Swapping side chains in a minibinder against a response regulator receiver domain

The target was a response regulator receiver domain-containing protein from Dichotomicrobium thermohalophilum.

Target sequence: MAIVNTTKRDTGLSGFRVLIVEDDFLLASYIAKLLENEGCRIVGLARSVDKALALVDNSMPEAAILDANLAGASTAPVAEALRARGVPFLLVTGYGENDLSAEVLRQAPRLEKPVQAEAMIRTLSALTRWAPRPPQPAPRQPTR

Starting binder sequence: QSPELRLVRIIQPEPATDFEAGVKKYEALEKLYNSFSPEQKAEVADFMKLVRKNFEEYKKEEQQ

Here is the predicted structure of the unmutated complex.
Amino acid sequence: MAIVNTTKRDTGLSGFRVLIVEDDFLLASYIAKLLENEGCRIVGLARSVDKALALVDNSMPEAAILDANLAGASTAPVAEALRARGVPFLLVTGYGENDLSAEVLRQAPRLEKPVQAEAMIRTLSALTRWAPRPPQPAPRQPTR
Amino acid sequence: QSPELRLVRIIQPEPATDFEAGVKKYEALEKLYNSFSPEQKAEVADFMKLVRKNFEEYKKEEQQ
């Protein structure tokens, strides 16, 4: 039996700019580490809707990990902003969040806490395969 | 059991719902980390650096 040596970096996530919206800083740190191990660039960690909206505007995320609720505040406005820009996102839900009120949140793939690392990476990888990446800037080397 | 899995078990079973709860989880995480052998500490050193950086930001945000 031949064992294919699959590299952990074949998820298609290397270089992807990811925003994390989560009010639990330890969980946010763990998610950031998992994604950095896959080669992602974490463009920000937001613990509030206002900070998340600012980062959506200013950091050009290509994907997001989004808690449905931040200390009682719905993240539906963040999801709407991401959807308006064509940025895919993965929803992470806590206890009893089986019935999401906002349509934009109900459409997203969901994982329940506690987050399973392999499921998160697999789901995010699938989401980013369907989203167009912004073009990489071509090297500008004009000869004189 | 790997030191990373032991740390994750502190992080994930209940989310912190306020600043005091977050600090308690962080203190438990540091206590467990400090009990590790030098080899185990090395395995999770980069993660602990990230946690400590984010804890400093967490404290600053609470002061505002």

Every structure and every statement about binding here comes from computation, and none from experimental measurement.

The first trial made the swap Glu61Lys in helix 3 of the starting binder, which served as the initial baseline. Glu61 formed a salt bridge with target Arg47. The variant was a far poorer predicted binder. Lys61 placed a positive charge close to that same arginine, so an attraction had probably become a repulsion.

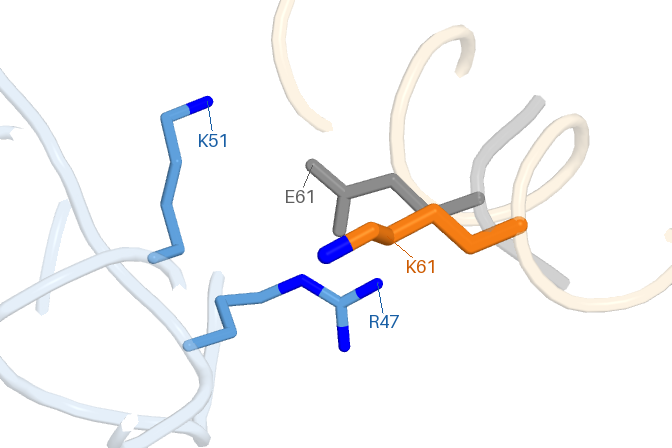
Glu61Lys beside target Arg47 and Lys51, with the old side chain in gray, the new one in orange and target residues in blue. These views use one predicted model apiece and draw its polar contacts as dashes; the discussion ignores those that don't recur across predictions.

Lys25Leu changed a helix 2 residue that made a salt bridge with target Asp24 and lay against target Leu26. The calculation strongly disfavored it. No reliable bound arrangement emerged, so the new contacts could not be read. Leucine offers nonpolar surface but cannot pair with an aspartate, which points to the missing charge as the likely cause.

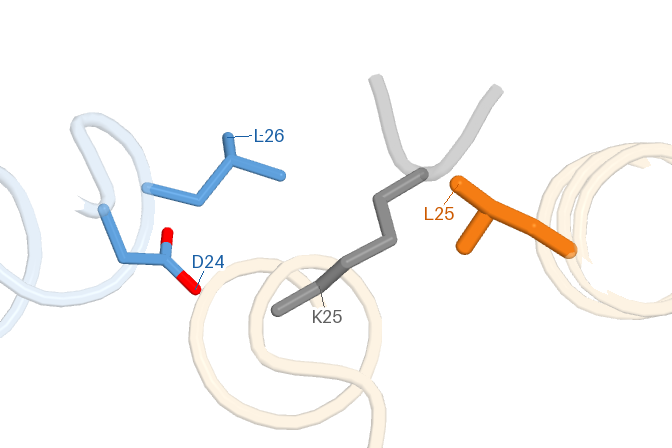
Lys25Leu, with the variant laid onto the earlier design's pose, near target Asp24 and Leu26.

In helix 3, Tyr58Ile replaced a ring that rested against target Phe25 and Arg47. The result was a predicted loss. Ile58 still touched both residues, so the contacts alone did not explain it. A flat aromatic ring may fit against phenylalanine and arginine better than a short, branched side chain does.

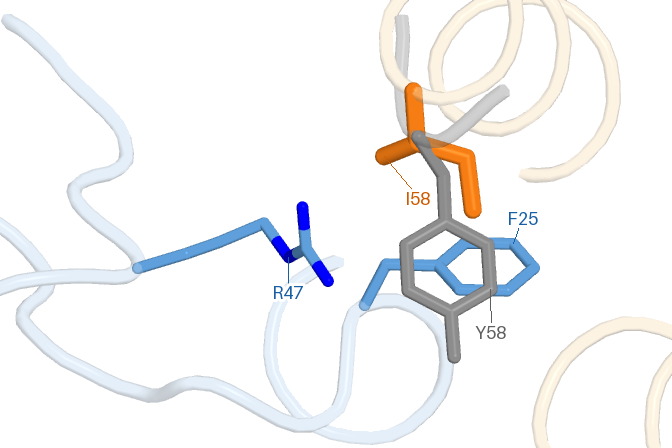
Tyr58Ile with target Phe25 and Arg47.

The next trial, Leu50His, altered a helix 3 leucine in contact with target Ser29 and Lys33. It was computed to be highly unfavorable, and the binder could not be placed with confidence. Leucine can lie along the nonpolar stem of a lysine, and a rigid, more polar imidazole ring was probably a poor substitute.

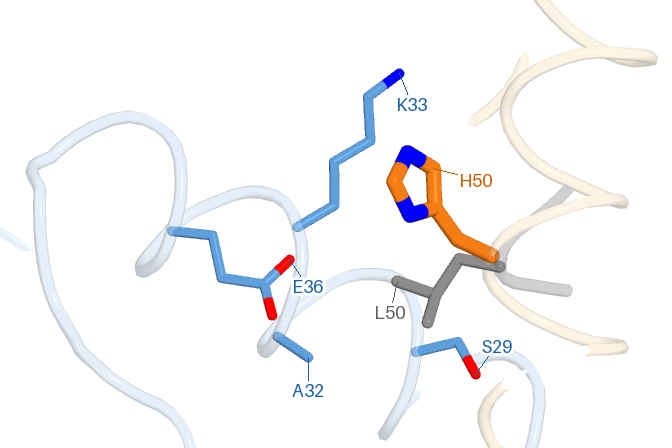
Leu50His among target Ser29, Ala32, Lys33 and Glu36.

Asp46Glu lengthened an acidic side chain in helix 3 that only grazed target Lys33. A large predicted loss followed. The model gave no dependable pose, and the faint original contact did not account for so large an effect. Keeping the charge and adding a single methylene group was no guarantee of a harmless swap.

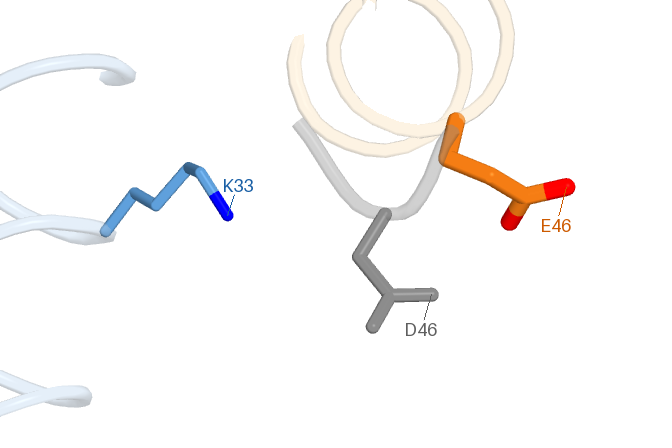
Asp46Glu beside target Lys33.

Gln12Asp was made in helix 1, where the glutamine lay against target Leu27, Pro114 and Val115 and hydrogen-bonded to the Val115 backbone. This design was a much poorer predicted binder. Asp12 kept no steady contact with the target. Binder Glu4 now met target Tyr30, but binder Ala16 lost its backbone hydrogen bond to target Asp24, and binder Val51 drew away from target Leu26. Aspartate is shorter than glutamine and lacks its amide donor, and its charge probably suited this largely nonpolar patch badly.

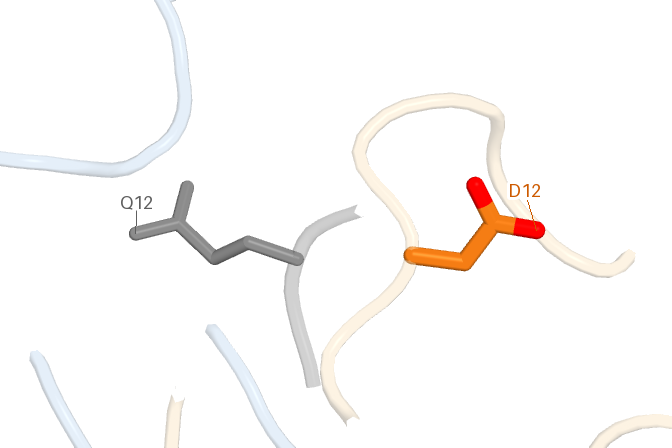
Gln12Asp, with the old binder laid onto the new pose and no target residue near enough to be drawn.

Lys25Met returned to the helix 2 lysine that paired with target Asp24 and touched target Leu26. The swap was strongly disfavored by the calculation, which left the binding pose uncertain. Methionine comes close to lysine in length and flexibility but is neutral. Taken with the leucine trial, this suggested that the position needed its positive charge as well as a carbon chain.

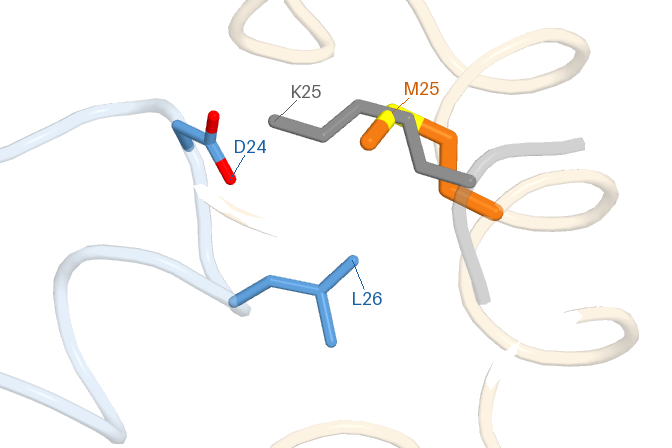
Lys25Met with target Asp24 and Leu26.

Farther along helix 2, Leu29Pro replaced a residue in marginal contact with target Leu26. The predicted loss was large, and there was no trustworthy complex to inspect. Proline lacks the backbone NH that a helix uses for hydrogen bonding, so the damage may have been to the binder's own fold.

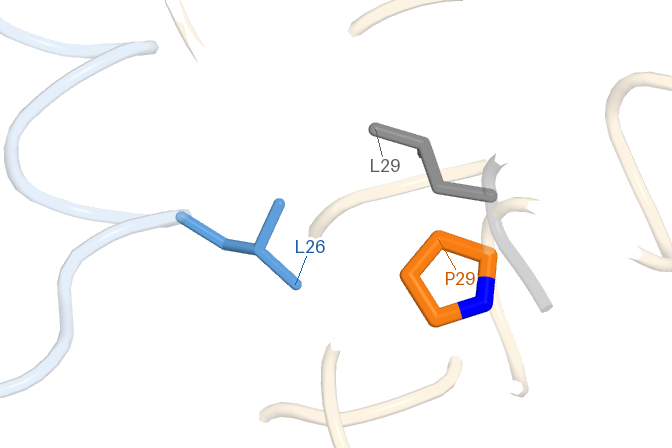
Leu29Pro near target Leu26.

Leu50Trp put an indole in place of the helix 3 leucine that sat against target Ser29 and Lys33. The variant was a far poorer predicted binder, with no well-defined position on the target. As with histidine, a rigid ring may have been unable to fit where the aliphatic leucine did, and here it also brought extra bulk.

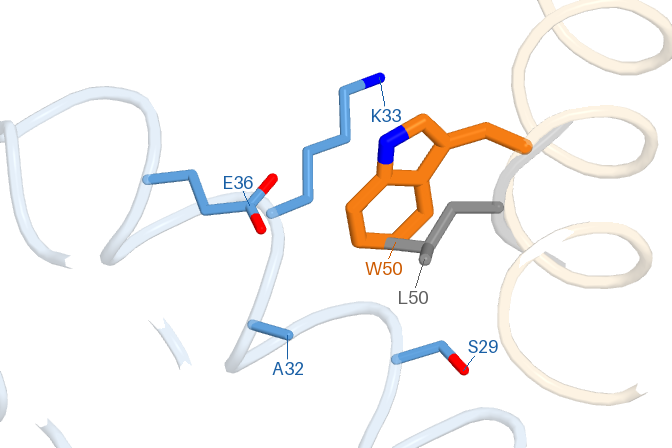
Leu50Trp among target Ser29, Ala32, Lys33 and Glu36.

In the loop after helix 1, Pro15His changed a residue that brushed target Asp24, Tyr95 and Lys113. This was computed to be very unfavorable. His15 found no stable partner, and neighboring Ala16 lost its backbone hydrogen bond to target Asp24. New contacts from binder Tyr58 to target Glu22, Asp23 and Arg47 did not compensate. Proline restricts the backbone and may have held the loop in a shape that suited the target.

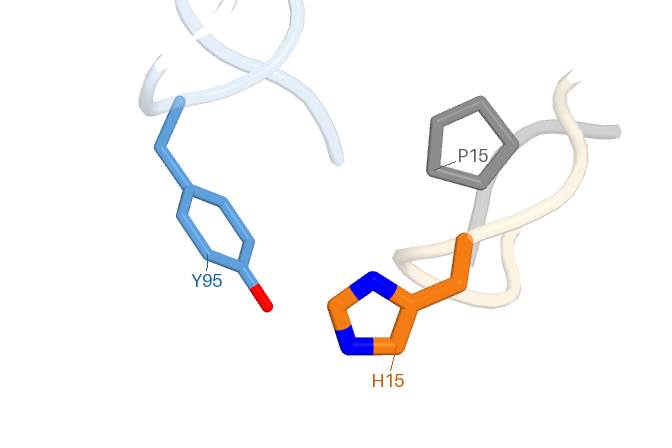
Pro15His, with the old binder laid onto the new pose, near target Tyr95.

Phe55Tyr added a hydroxyl to a helix 3 ring that lay against target Phe25. It gave a large predicted gain and replaced the starting design as the baseline. Tyr55 kept the contact with Phe25. Elsewhere, binder Glu4 gained a salt bridge with target Lys33, binder Ile11 reached target Tyr30, and binder Pro15 settled against target Lys113. Binder Val51 loosened from target Leu26, and binder Glu61 lost its salt bridge with target Arg47. The hydroxyl had no evident partner on the target, so it may have acted by subtly reseating the binder while the aromatic contact was preserved.

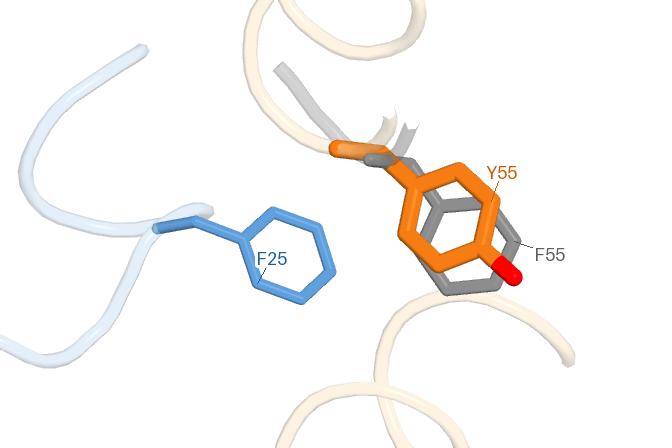
Phe55Tyr beside target Phe25.

On this new baseline, Pro15Gln replaced the loop proline that now rested on target Lys113. The calculation disfavored the swap. Gln15 only skimmed target Asp23, Asp24 and Lys113. Like histidine, glutamine probably gave up the compact shape and backbone restraint of proline without supplying a firm contact in exchange.

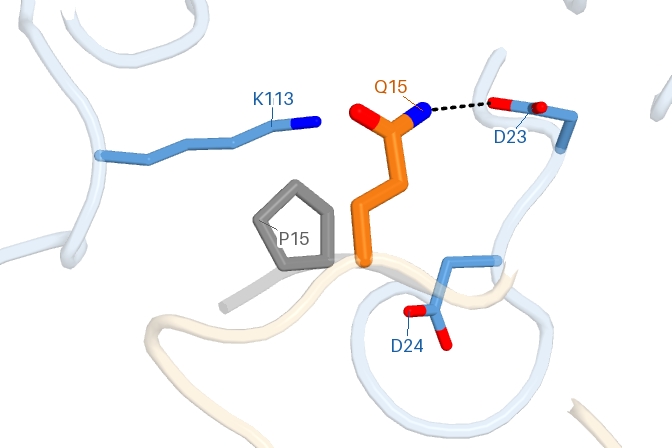
Pro15Gln with target Asp23, Asp24 and Lys113.

Tyr58Lys came next. In the baseline, this helix 3 tyrosine lay against target Asp23, Phe25 and Arg47, hydrogen-bonded to the backbone of target Glu22, and made a backbone hydrogen bond with Arg47. The variant was a poorer predicted binder. Lys58 kept only the packing against Phe25 and Arg47. Binder Glu61 traded its packing against Arg47 for a salt bridge, while binder Ile11 and Pro15 lost their hold on target Tyr30 and Lys113, respectively. Neither lysine nor isoleucine, it seemed, could stand in for a broad ring tipped with a hydroxyl.

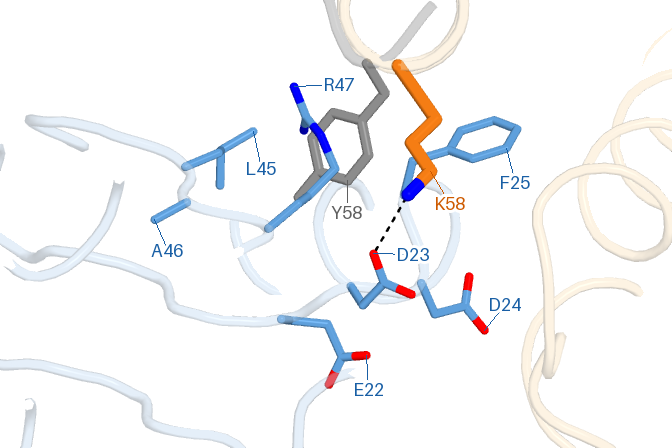
Tyr58Lys among target residues including Glu22, Asp23, Phe25 and Arg47.

Val51Ile enlarged a helix 3 side chain in light contact with target Phe25, Leu26 and Ser29. It was computed to be favorable and joined Tyr55 in the baseline. Ile51 still only grazed Leu26 and Ser29, and binder Phe47 lost its contact with target Ser29, so the contacts offered no clear explanation. The added carbon may have filled space more snugly, and isoleucine also generally suits a helix better than valine.

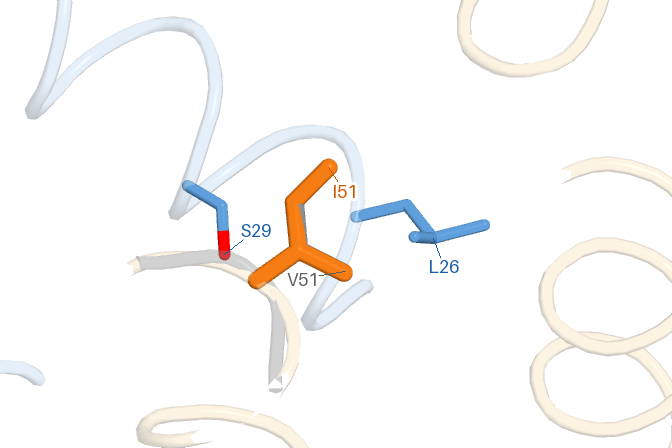
Val51Ile near target Leu26 and Ser29.

Leu29Tyr revisited the helix 2 leucine that scarcely reached target Leu26. The outcome was a large predicted loss, even though Tyr29 made fuller contact with Leu26. Binder Phe47 regained target Ser29, while binder Glu4 no longer lay against target Lys33. Together with the proline result, this hinted that leucine helped maintain the binder's own structure, a role for which extra target contact could not compensate.

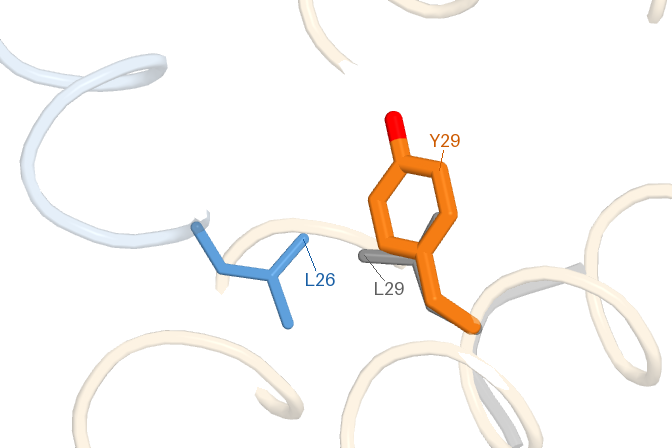
Leu29Tyr beside target Leu26.

Asn54Arg changed a helix 3 residue that hydrogen-bonded to target Ser29 and touched target Leu45. It was heavily disfavored by the calculation. Arg54 lay against Ser29 and formed a salt bridge with target Glu36, but both original interactions were gone. Binder Glu61 gained a salt bridge with target Arg47, whereas binder Glu4, Gln12 and Phe19 lost packing against target Lys33, Tyr30 and Phe25, respectively. The long arginine probably disturbed a close fit that the short amide allowed, at a cost greater than the new charge pairs could repay.

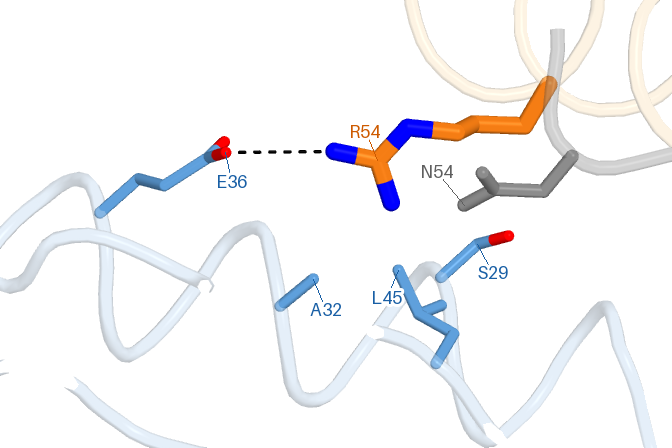
Asn54Arg among target Ser29, Ala32, Glu36 and Leu45.

Gly22Ser introduced a small side chain in helix 2, where glycine lay at the edge of contact with target Phe25 and Leu26. Predicted binding was essentially unchanged, and the baseline kept its glycine. Ser22 rested against Phe25, and binder Phe47 again met target Ser29. There was apparently room for serine, but little to gain from a small polar group beside an aromatic ring.

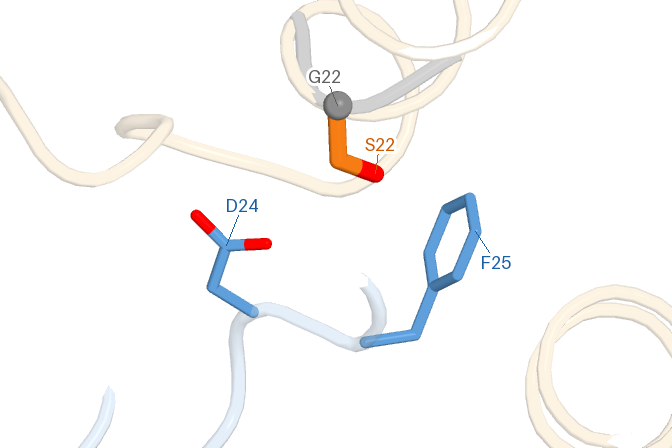
Gly22Ser with target Asp24 and Phe25.

Ala16Arg altered the loop residue whose backbone hydrogen-bonded to target Asp24. The swap was computed to be unfavorable. Arg16 lacked that bond and made only glancing contact with target Glu97. The larger side chain may have shifted the loop, which is one way a swap can break a bond made by the backbone.

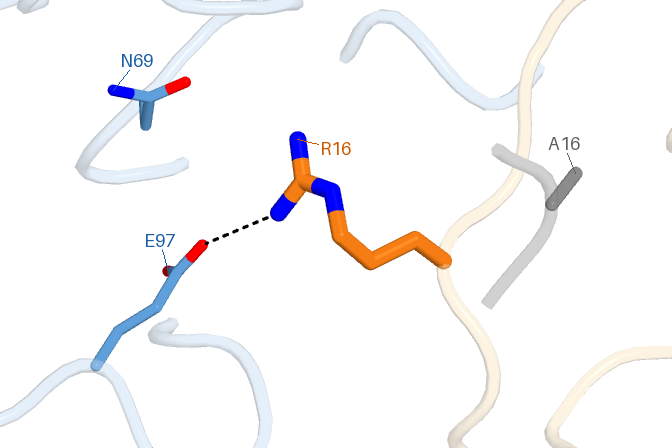
Ala16Arg, with the old binder laid onto the new pose, near target Asn69 and Glu97.

The best design overall was Val51Ile/Phe55Tyr, a far better predicted binder than the starting design, with a confidently modelled interface.

Final binder sequence: QSPELRLVRIIQPEPATDFEAGVKKYEALEKLYNSFSPEQKAEVADFMKLIRKNYEEYKKEEQQ

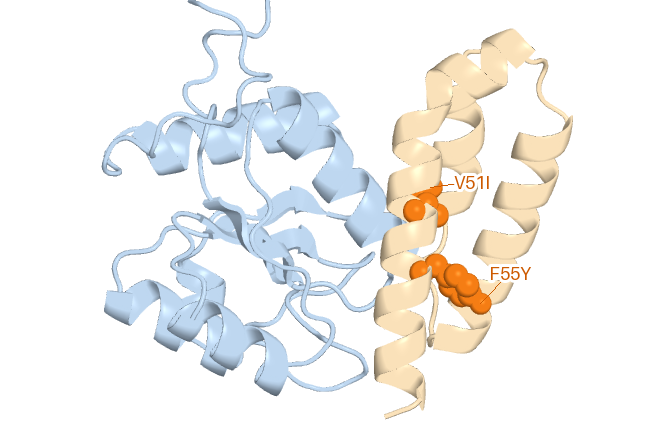
The whole final complex, with the target in pale blue, the binder in pale orange and the changed side chains, Ile51 and Tyr55, as orange spheres.

The predictions favored a binder that covered the target's Phe25, Leu26, Leu27 and Tyr30 with aromatic and aliphatic side chains. In the final model, binder Phe19, Tyr26, Tyr55 and Tyr58 gathered around target Phe25, while binder Val8, Ile11 and Phe47 met target Tyr30. On the binder, tyrosine was preferred to phenylalanine at position 55 and to isoleucine or lysine at 58. Isoleucine was preferred to valine at 51, and leucine to either ring tried at 50.

Around that patch, the predictions favored polar groups of matching length and charge: binder Lys25 for target Asp24, binder Gln12 for the backbone of target Val115, and binder Asn54 for target Ser29. Acidic residues faced the target's basic ones, with binder Glu4, Glu61 and Glu62 finally pairing with target Lys33, Lys51 and Arg47, respectively. Binder Pro15, Ala16, Leu29 and Asp46 fared better than the replacements tried, despite their modest side-chain contact with the target. By these calculations, the swaps to avoid were those that removed the charge at binder position 25, reversed it at 61, exchanged the amides at 12 and 54 for charged groups of a different length, or put larger side chains into the loop at 15 and 16.